Side-chain swaps in a nanobody against UPF0235 protein EXQ93_01820

The target is UPF0235 protein EXQ93_01820 from an Alphaproteobacteria bacterium.

Target sequence: MPSGPCTATKDGVLIGFHLQPRASKPGPGPIATDSSGHGVLKARVPAPPTDGRANAALCEMIAKQLGVPKTQVRIERGETSRHKTVLVEGDLLGRCEAWLRDLAG

Starting nanobody, numbered sequentially along the chain: QVQLQESGGGLVQAGGSLRLSCTASGRTSSIVIMGWFRQAPGKEREFVATVVWIIDYTDYADSVKGRFTISRDNAKNTVYLQMNSLKPEDTAVYYCAADTEVSSPRRGDYKYWGQGTQVTVSS

Folding the sequences together gives this model.
Amino acid sequence: MPSGPCTATKDGVLIGFHLQPRASKPGPGPIATDSSGHGVLKARVPAPPTDGRANAALCEMIAKQLGVPKTQVRIERGETSRHKTVLVEGDLLGRCEAWLRDLAG
Amino acid sequence: QVQLQESGGGLVQAGGSLRLSCTASGRTSSIVIMGWFRQAPGKEREFVATVVWIIDYTDYADSVKGRFTISRDNAKNTVYLQMNSLKPEDTAVYYCAADTEVSSPRRGDYKYWGQGTQVTVSS
């Protein structure tokens, strides 16, 4: 069964992303799937992929979109891959799922 | 690489019900959204309903809210449109559509389309 991009854990919410660096129009979306059929959120950031700058831009975008401090958002998996898992600390699954539904609408 | 096949169309009297089906085949693992559009003679194709199953999201055109229900059977790669309280104004060819991305579900720019199934609602 395919699953959506967000998964609750004891530490927070894991969100699957597919990152597009050097984007002229930054922003989240669209929702899609990875090669395994699991839901991911595509994300466009203006920063280049080097020296962790795209990762930092992604975390900053997520923090802004969810209204949380940037220090609560980090790359959990895929530091050097376009396919990333991001951890957002806190009991925020509902907020994350509402964000995804807004992006679909 | 993805084929969509609609079924379930037909002739029905006003006030009646009909259930449309759309089955996706081919490379379906990347499909994340399916929906229904309809086109009456002489009119532009219009949005009817959509479902994005991985985030449990559905949406409907105002003209069908409360009467139509979209649903999905993940095991069969099939979406359904249950159409109740049908009116003559619902007469149209109904098209199934699907995409690999969820960008603007109400616009008719989905990547894959079925051939359509005729629904005719008589007075």

Every structure and effect described here comes from computational prediction, not measurement.

The first design combines Y57V in CDR2 with E101A in CDR3. The nanobody's Tyr57 lies against target Arg101, Ala104 and Gly105, while its Glu101 touches target Pro30 and forms a salt bridge with Lys42. Predicted affinity falls sharply, and the complex cannot be modelled reliably. An aromatic ring and a charge disappear together, so this design alone cannot apportion the loss.

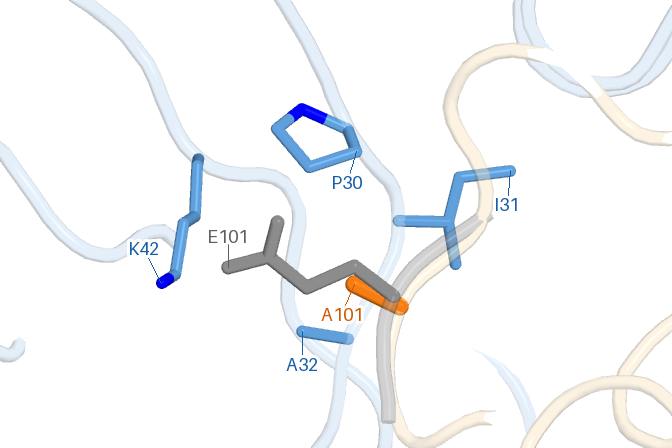
E101A beside target Pro30, Ile31, Ala32 and Lys42, with the old side chain gray, the new one orange and target residues blue. Each close-up shows one of several predicted models, with close polar atoms joined by dashes; the text follows the consensus of the predictions, so the two can differ.

Again from the starting sequence, I54N is paired with P105K. Ile54 in CDR2 contacts target Pro2, Ser3 and Ile31, and Pro105 in CDR3 rests on target Ala104. Predicted binding is greatly reduced, with no dependable binding geometry. Both swaps put polar groups at largely nonpolar contacts, and either could be responsible.

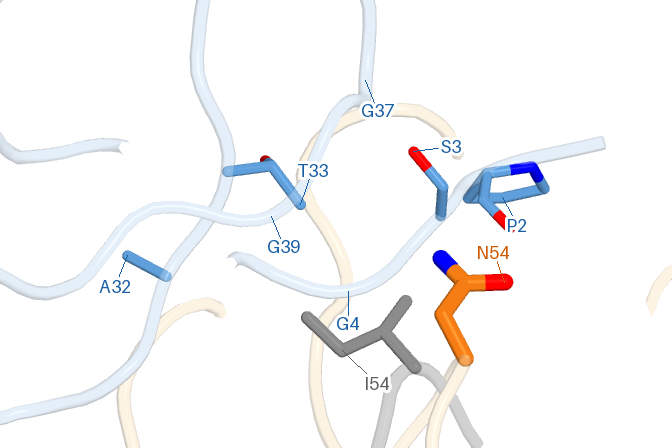
I54N laid onto the earlier design's pose, near target Pro2, Ser3, Gly4 and Ala32.

Y57V now comes alone, removing the ring that covers target Arg101, Ala104 and Gly105. The swap is predicted to be severely damaging, and the nanobody's placement becomes uncertain. Valine is probably too short to span this patch at the end of the target's helix.

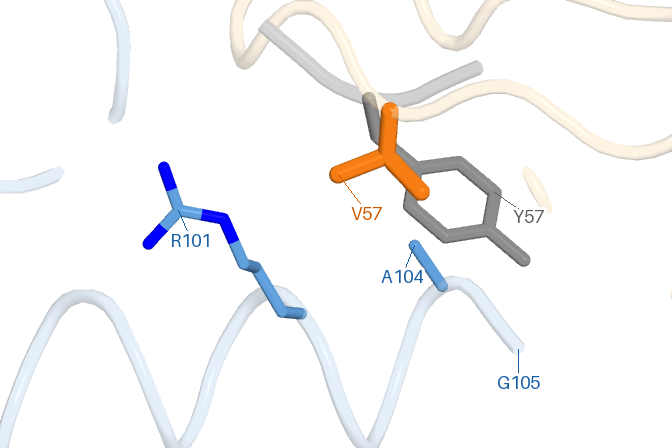
Y57V with target Arg101, Ala104 and Gly105.

I55F changes a CDR2 residue that nestles against target Ile31 and Leu100. Predicted affinity is far lower, and no trustworthy complex emerges. Phenylalanine is also hydrophobic, so the likely difficulty is fitting its broad, rigid ring between the target's strand and helix.

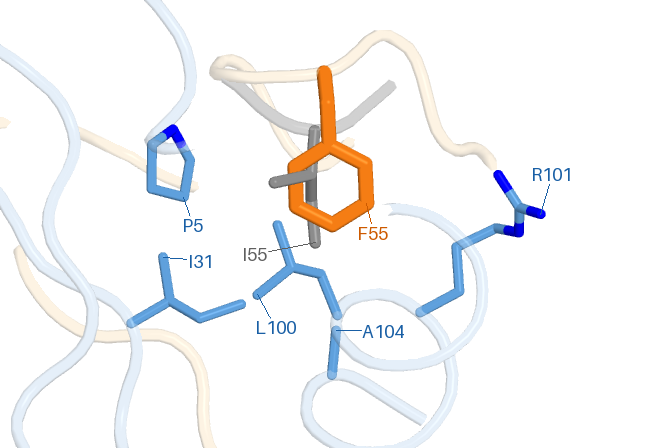
I55F among target Pro5, Ile31, Leu100, Arg101 and Ala104.

E101D shortens the nanobody side chain that reaches target Pro30 and Lys42 by one carbon. This is predicted to weaken binding greatly, leaving the docking in doubt. The charge is retained, which suggests that reach matters: aspartate may be unable to lie along the proline and still meet the lysine.

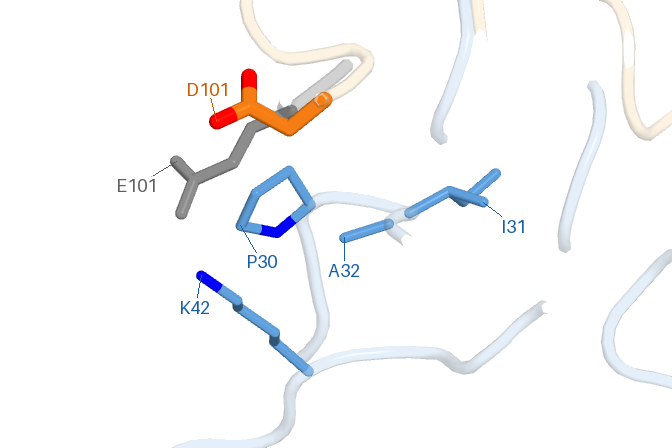
E101D with target Pro30, Ile31, Ala32 and Lys42.

Y57L offers target Arg101, Ala104 and Gly105 a leucine in place of the tyrosine they contact. Predicted affinity drops steeply, again without a credible arrangement of the chains. Leucine is longer than valine, but neither has the flat ring or hydroxyl that may suit this surface. The starting sequence remains the best design so far.

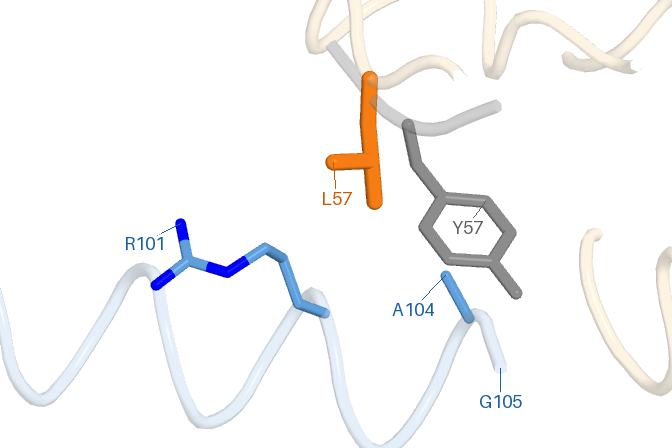
Y57L with target Arg101, Ala104 and Gly105.

S30H alters a CDR1 serine that only grazes target Thr33. Predicted binding is improved. His30 hydrogen-bonds to target Thr33 and the backbone of Asp34 and leans against Ser35, although the nanobody's Val32 loosens its contact with Thr33. The longer polar side chain apparently reaches partners that serine could not. This becomes the best design so far, and His30 is carried forward.

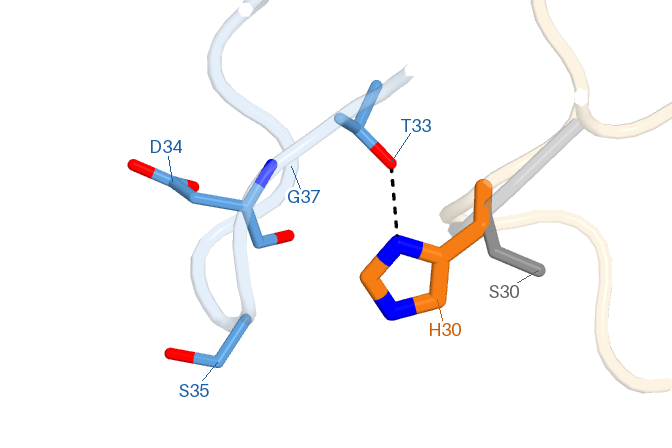
S30H beside target Thr33, Asp34, Ser35 and Gly37.

V32Y enlarges a CDR1 residue that now lightly brushes target Ile31, Ala32 and Thr33. Predicted affinity is much lower, and the model cannot place the nanobody with confidence. A light contact need not mean spare room, and tyrosine may crowd the target's strand.

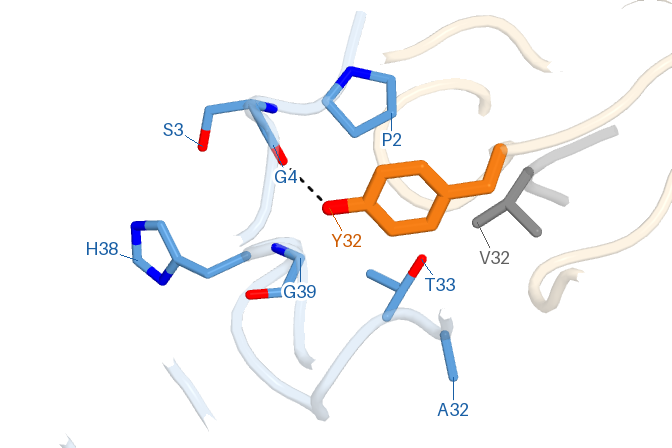
V32Y near target Pro2, Ser3, Gly4, Ala32 and Thr33.

In CDR3, T100N replaces a threonine in faint contact with target Ile31 and Ala32. Predicted binding is reduced. Asn100 skims the same residues plus Thr33, so the contacts do not explain the loss.

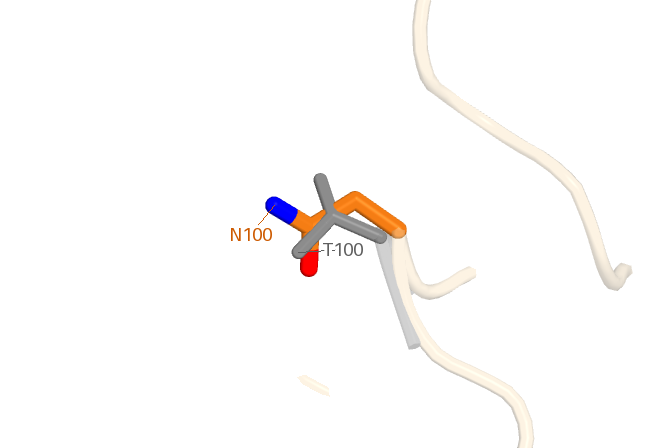
T100N, with no target residue close enough to be drawn.

The next design adds I55F and P105A to the His30 background. The nanobody's Ile55 contacts target Ile31 and Leu100 and makes a backbone hydrogen bond to Arg101, while Pro105 sits against target Ala104. Predicted affinity falls. Phe55 keeps both hydrophobic partners and reaches Ala104, and Ala105 forms a backbone hydrogen bond with that same alanine. However, the bond to Arg101 disappears and the nanobody's Ile54 loses target Ser3. The drop is milder than with I55F alone, but the background also differs, so P105A cannot be credited with softening it.

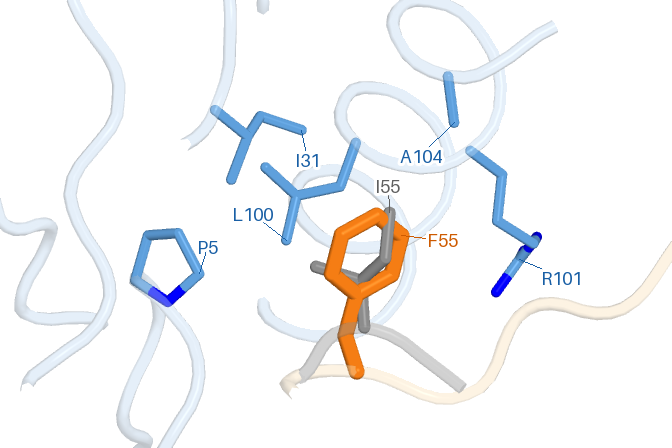
I55F among target Pro5, Ile31, Leu100, Arg101 and Ala104.

Y57W and E101D together change the ring over target Arg101, Ala104 and Gly105 and the acid that meets Pro30 and Lys42. The pair is predicted to be highly damaging, and the modelled complex is unreliable. E101D already caused a large loss alone, so this says little about tryptophan.

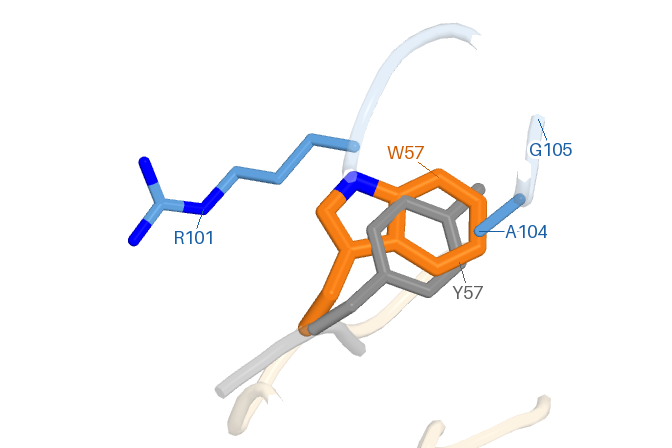
Y57W with target Arg101, Ala104 and Gly105.

S29K lengthens a CDR1 residue that has only a glancing contact with target Gly37. The swap is predicted to strengthen binding. Lys29 hydrogen-bonds to the backbone of target Ser35 and lies against Gly37. With no salt bridge formed, the benefit probably comes from reaching the loop's exposed backbone. Lys29 joins His30 in the best design so far.

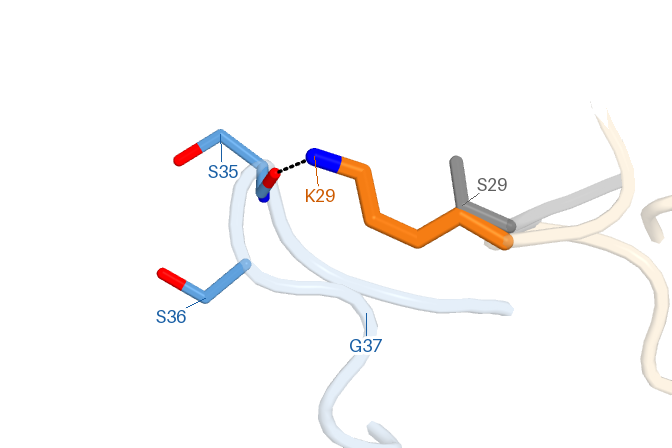
S29K beside target Ser35, Ser36 and Gly37.

D56R in CDR2 comes with S103N in CDR3. Asp56 makes marginal contact with target Arg101, as Ser103 does with target Pro30 and Ala104. Predicted affinity rises. Arg56 forms a salt bridge with target Glu97 and a backbone hydrogen bond to Arg101, while Asn103 settles against Pro30. The nanobody's Ile54 and framework Asn74 also pick up contacts with target Gly4 and Met1, respectively. The salt bridge may offset having Arg56 near the like-charged Arg101, but neither swap is tested alone. Both are kept in the best design so far.

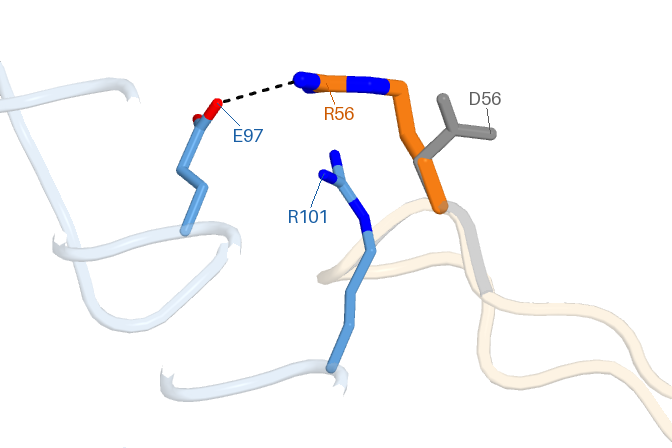
D56R with target Glu97 and Arg101.

H30N is combined with V102W. His30 engages target Thr33, Asp34 and Ser35, while Val102 in CDR3 shares a backbone hydrogen bond with target Ile31 and fits against Ile31 and Ala104. Predicted binding is drastically reduced, with no convincing placement. Asparagine may miss histidine's partners, or tryptophan may overfill the valine's space; the two effects cannot be separated.

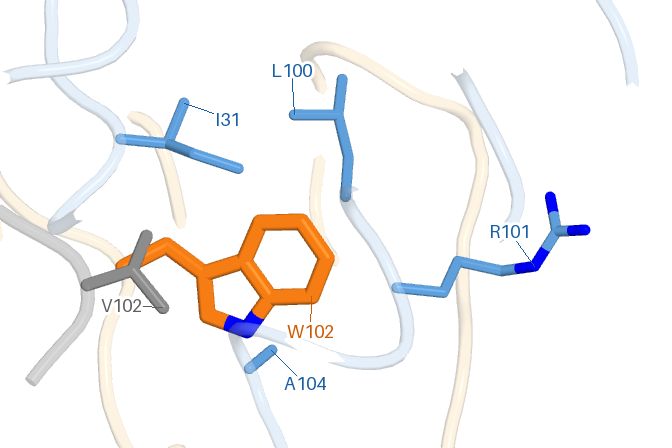
V102W near target Ile31, Leu100, Arg101 and Ala104.

I55L moves a branch in the side chain that now contacts target Ile31, Leu100 and Arg101. Predicted affinity is far lower. Leu55 retains those contacts and the backbone bond to Arg101. Elsewhere, the nanobody's Ser104 gains a backbone bond with target Ala104, while its Val32 and Asn74 lose target Ala32 and Met1. These shifts hardly account for so large a drop, but together with the phenylalanine results they suggest that isoleucine's particular shape matters.

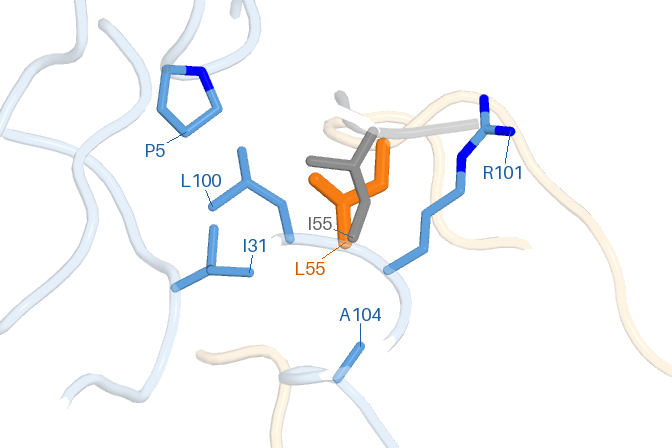
I55L among target Pro5, Ile31, Leu100, Arg101 and Ala104.

V102L adds one carbon to the residue that touches target Ile31 and Ala104 and bonds to Ile31's backbone. It is predicted to weaken binding substantially. Leu102 makes the same contacts, so they offer no explanation. One possibility is that compact, beta-branched valine better supports the backbone pairing.

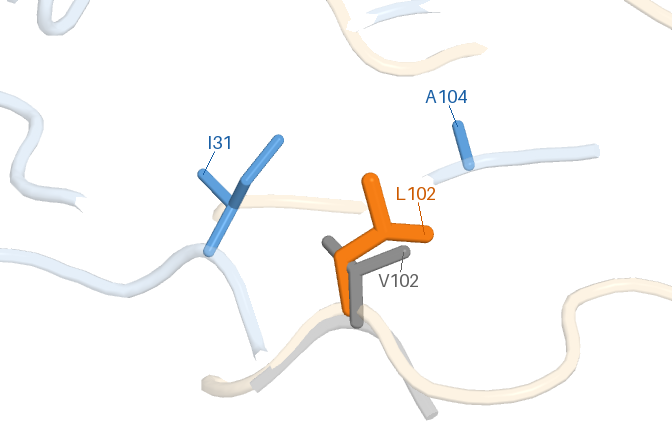
V102L with target Ile31 and Ala104.

The best design overall carries S29K, S30H, D56R and S103N. Its interface is confidently modelled, and its predicted affinity is far higher than that of the starting nanobody.

Final sequence: QVQLQESGGGLVQAGGSLRLSCTASGRTKHIVIMGWFRQAPGKEREFVATVVWIIRYTDYADSVKGRFTISRDNAKNTVYLQMNSLKPEDTAVYYCAADTEVNSPRRGDYKYWGQGTQVTVSS

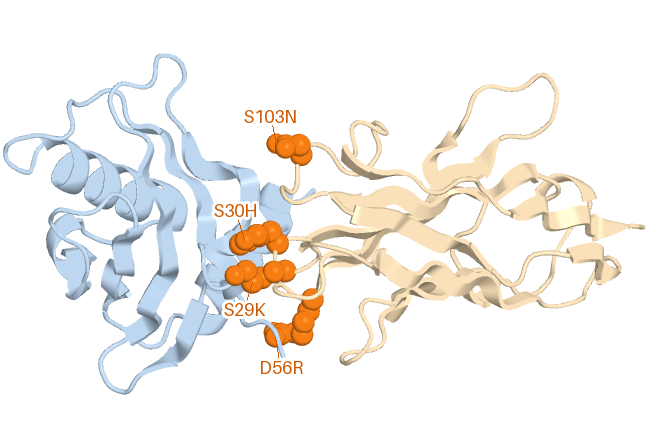
The final complex, with the target pale blue, the nanobody pale orange and side chains that differ from the start as orange spheres.

Against this target, the predictions favor a closely fitted core: nanobody Ile55 and Val102 against target Ile31 and the neighboring helix, Tyr57 over target Arg101, Ala104 and Gly105, and a full-length glutamate at nanobody position 101 for target Lys42. They also favor keeping Val32 and Thr100. Nanobody Ile54 and Pro105 supply further contacts, but were changed only in pairs, so their requirements are less certain.

Predicted gains come from replacing small, lightly engaged residues at the rim with longer polar ones: Lys29 and His30 along target Thr33 to Gly37, and, as a pair, Arg56 toward target Glu97 with Asn103 against target Pro30. The predictions argue against bulky rings at nanobody positions 32 and 55, valine or leucine at 57, and even conservative core swaps such as I55L, E101D and V102L.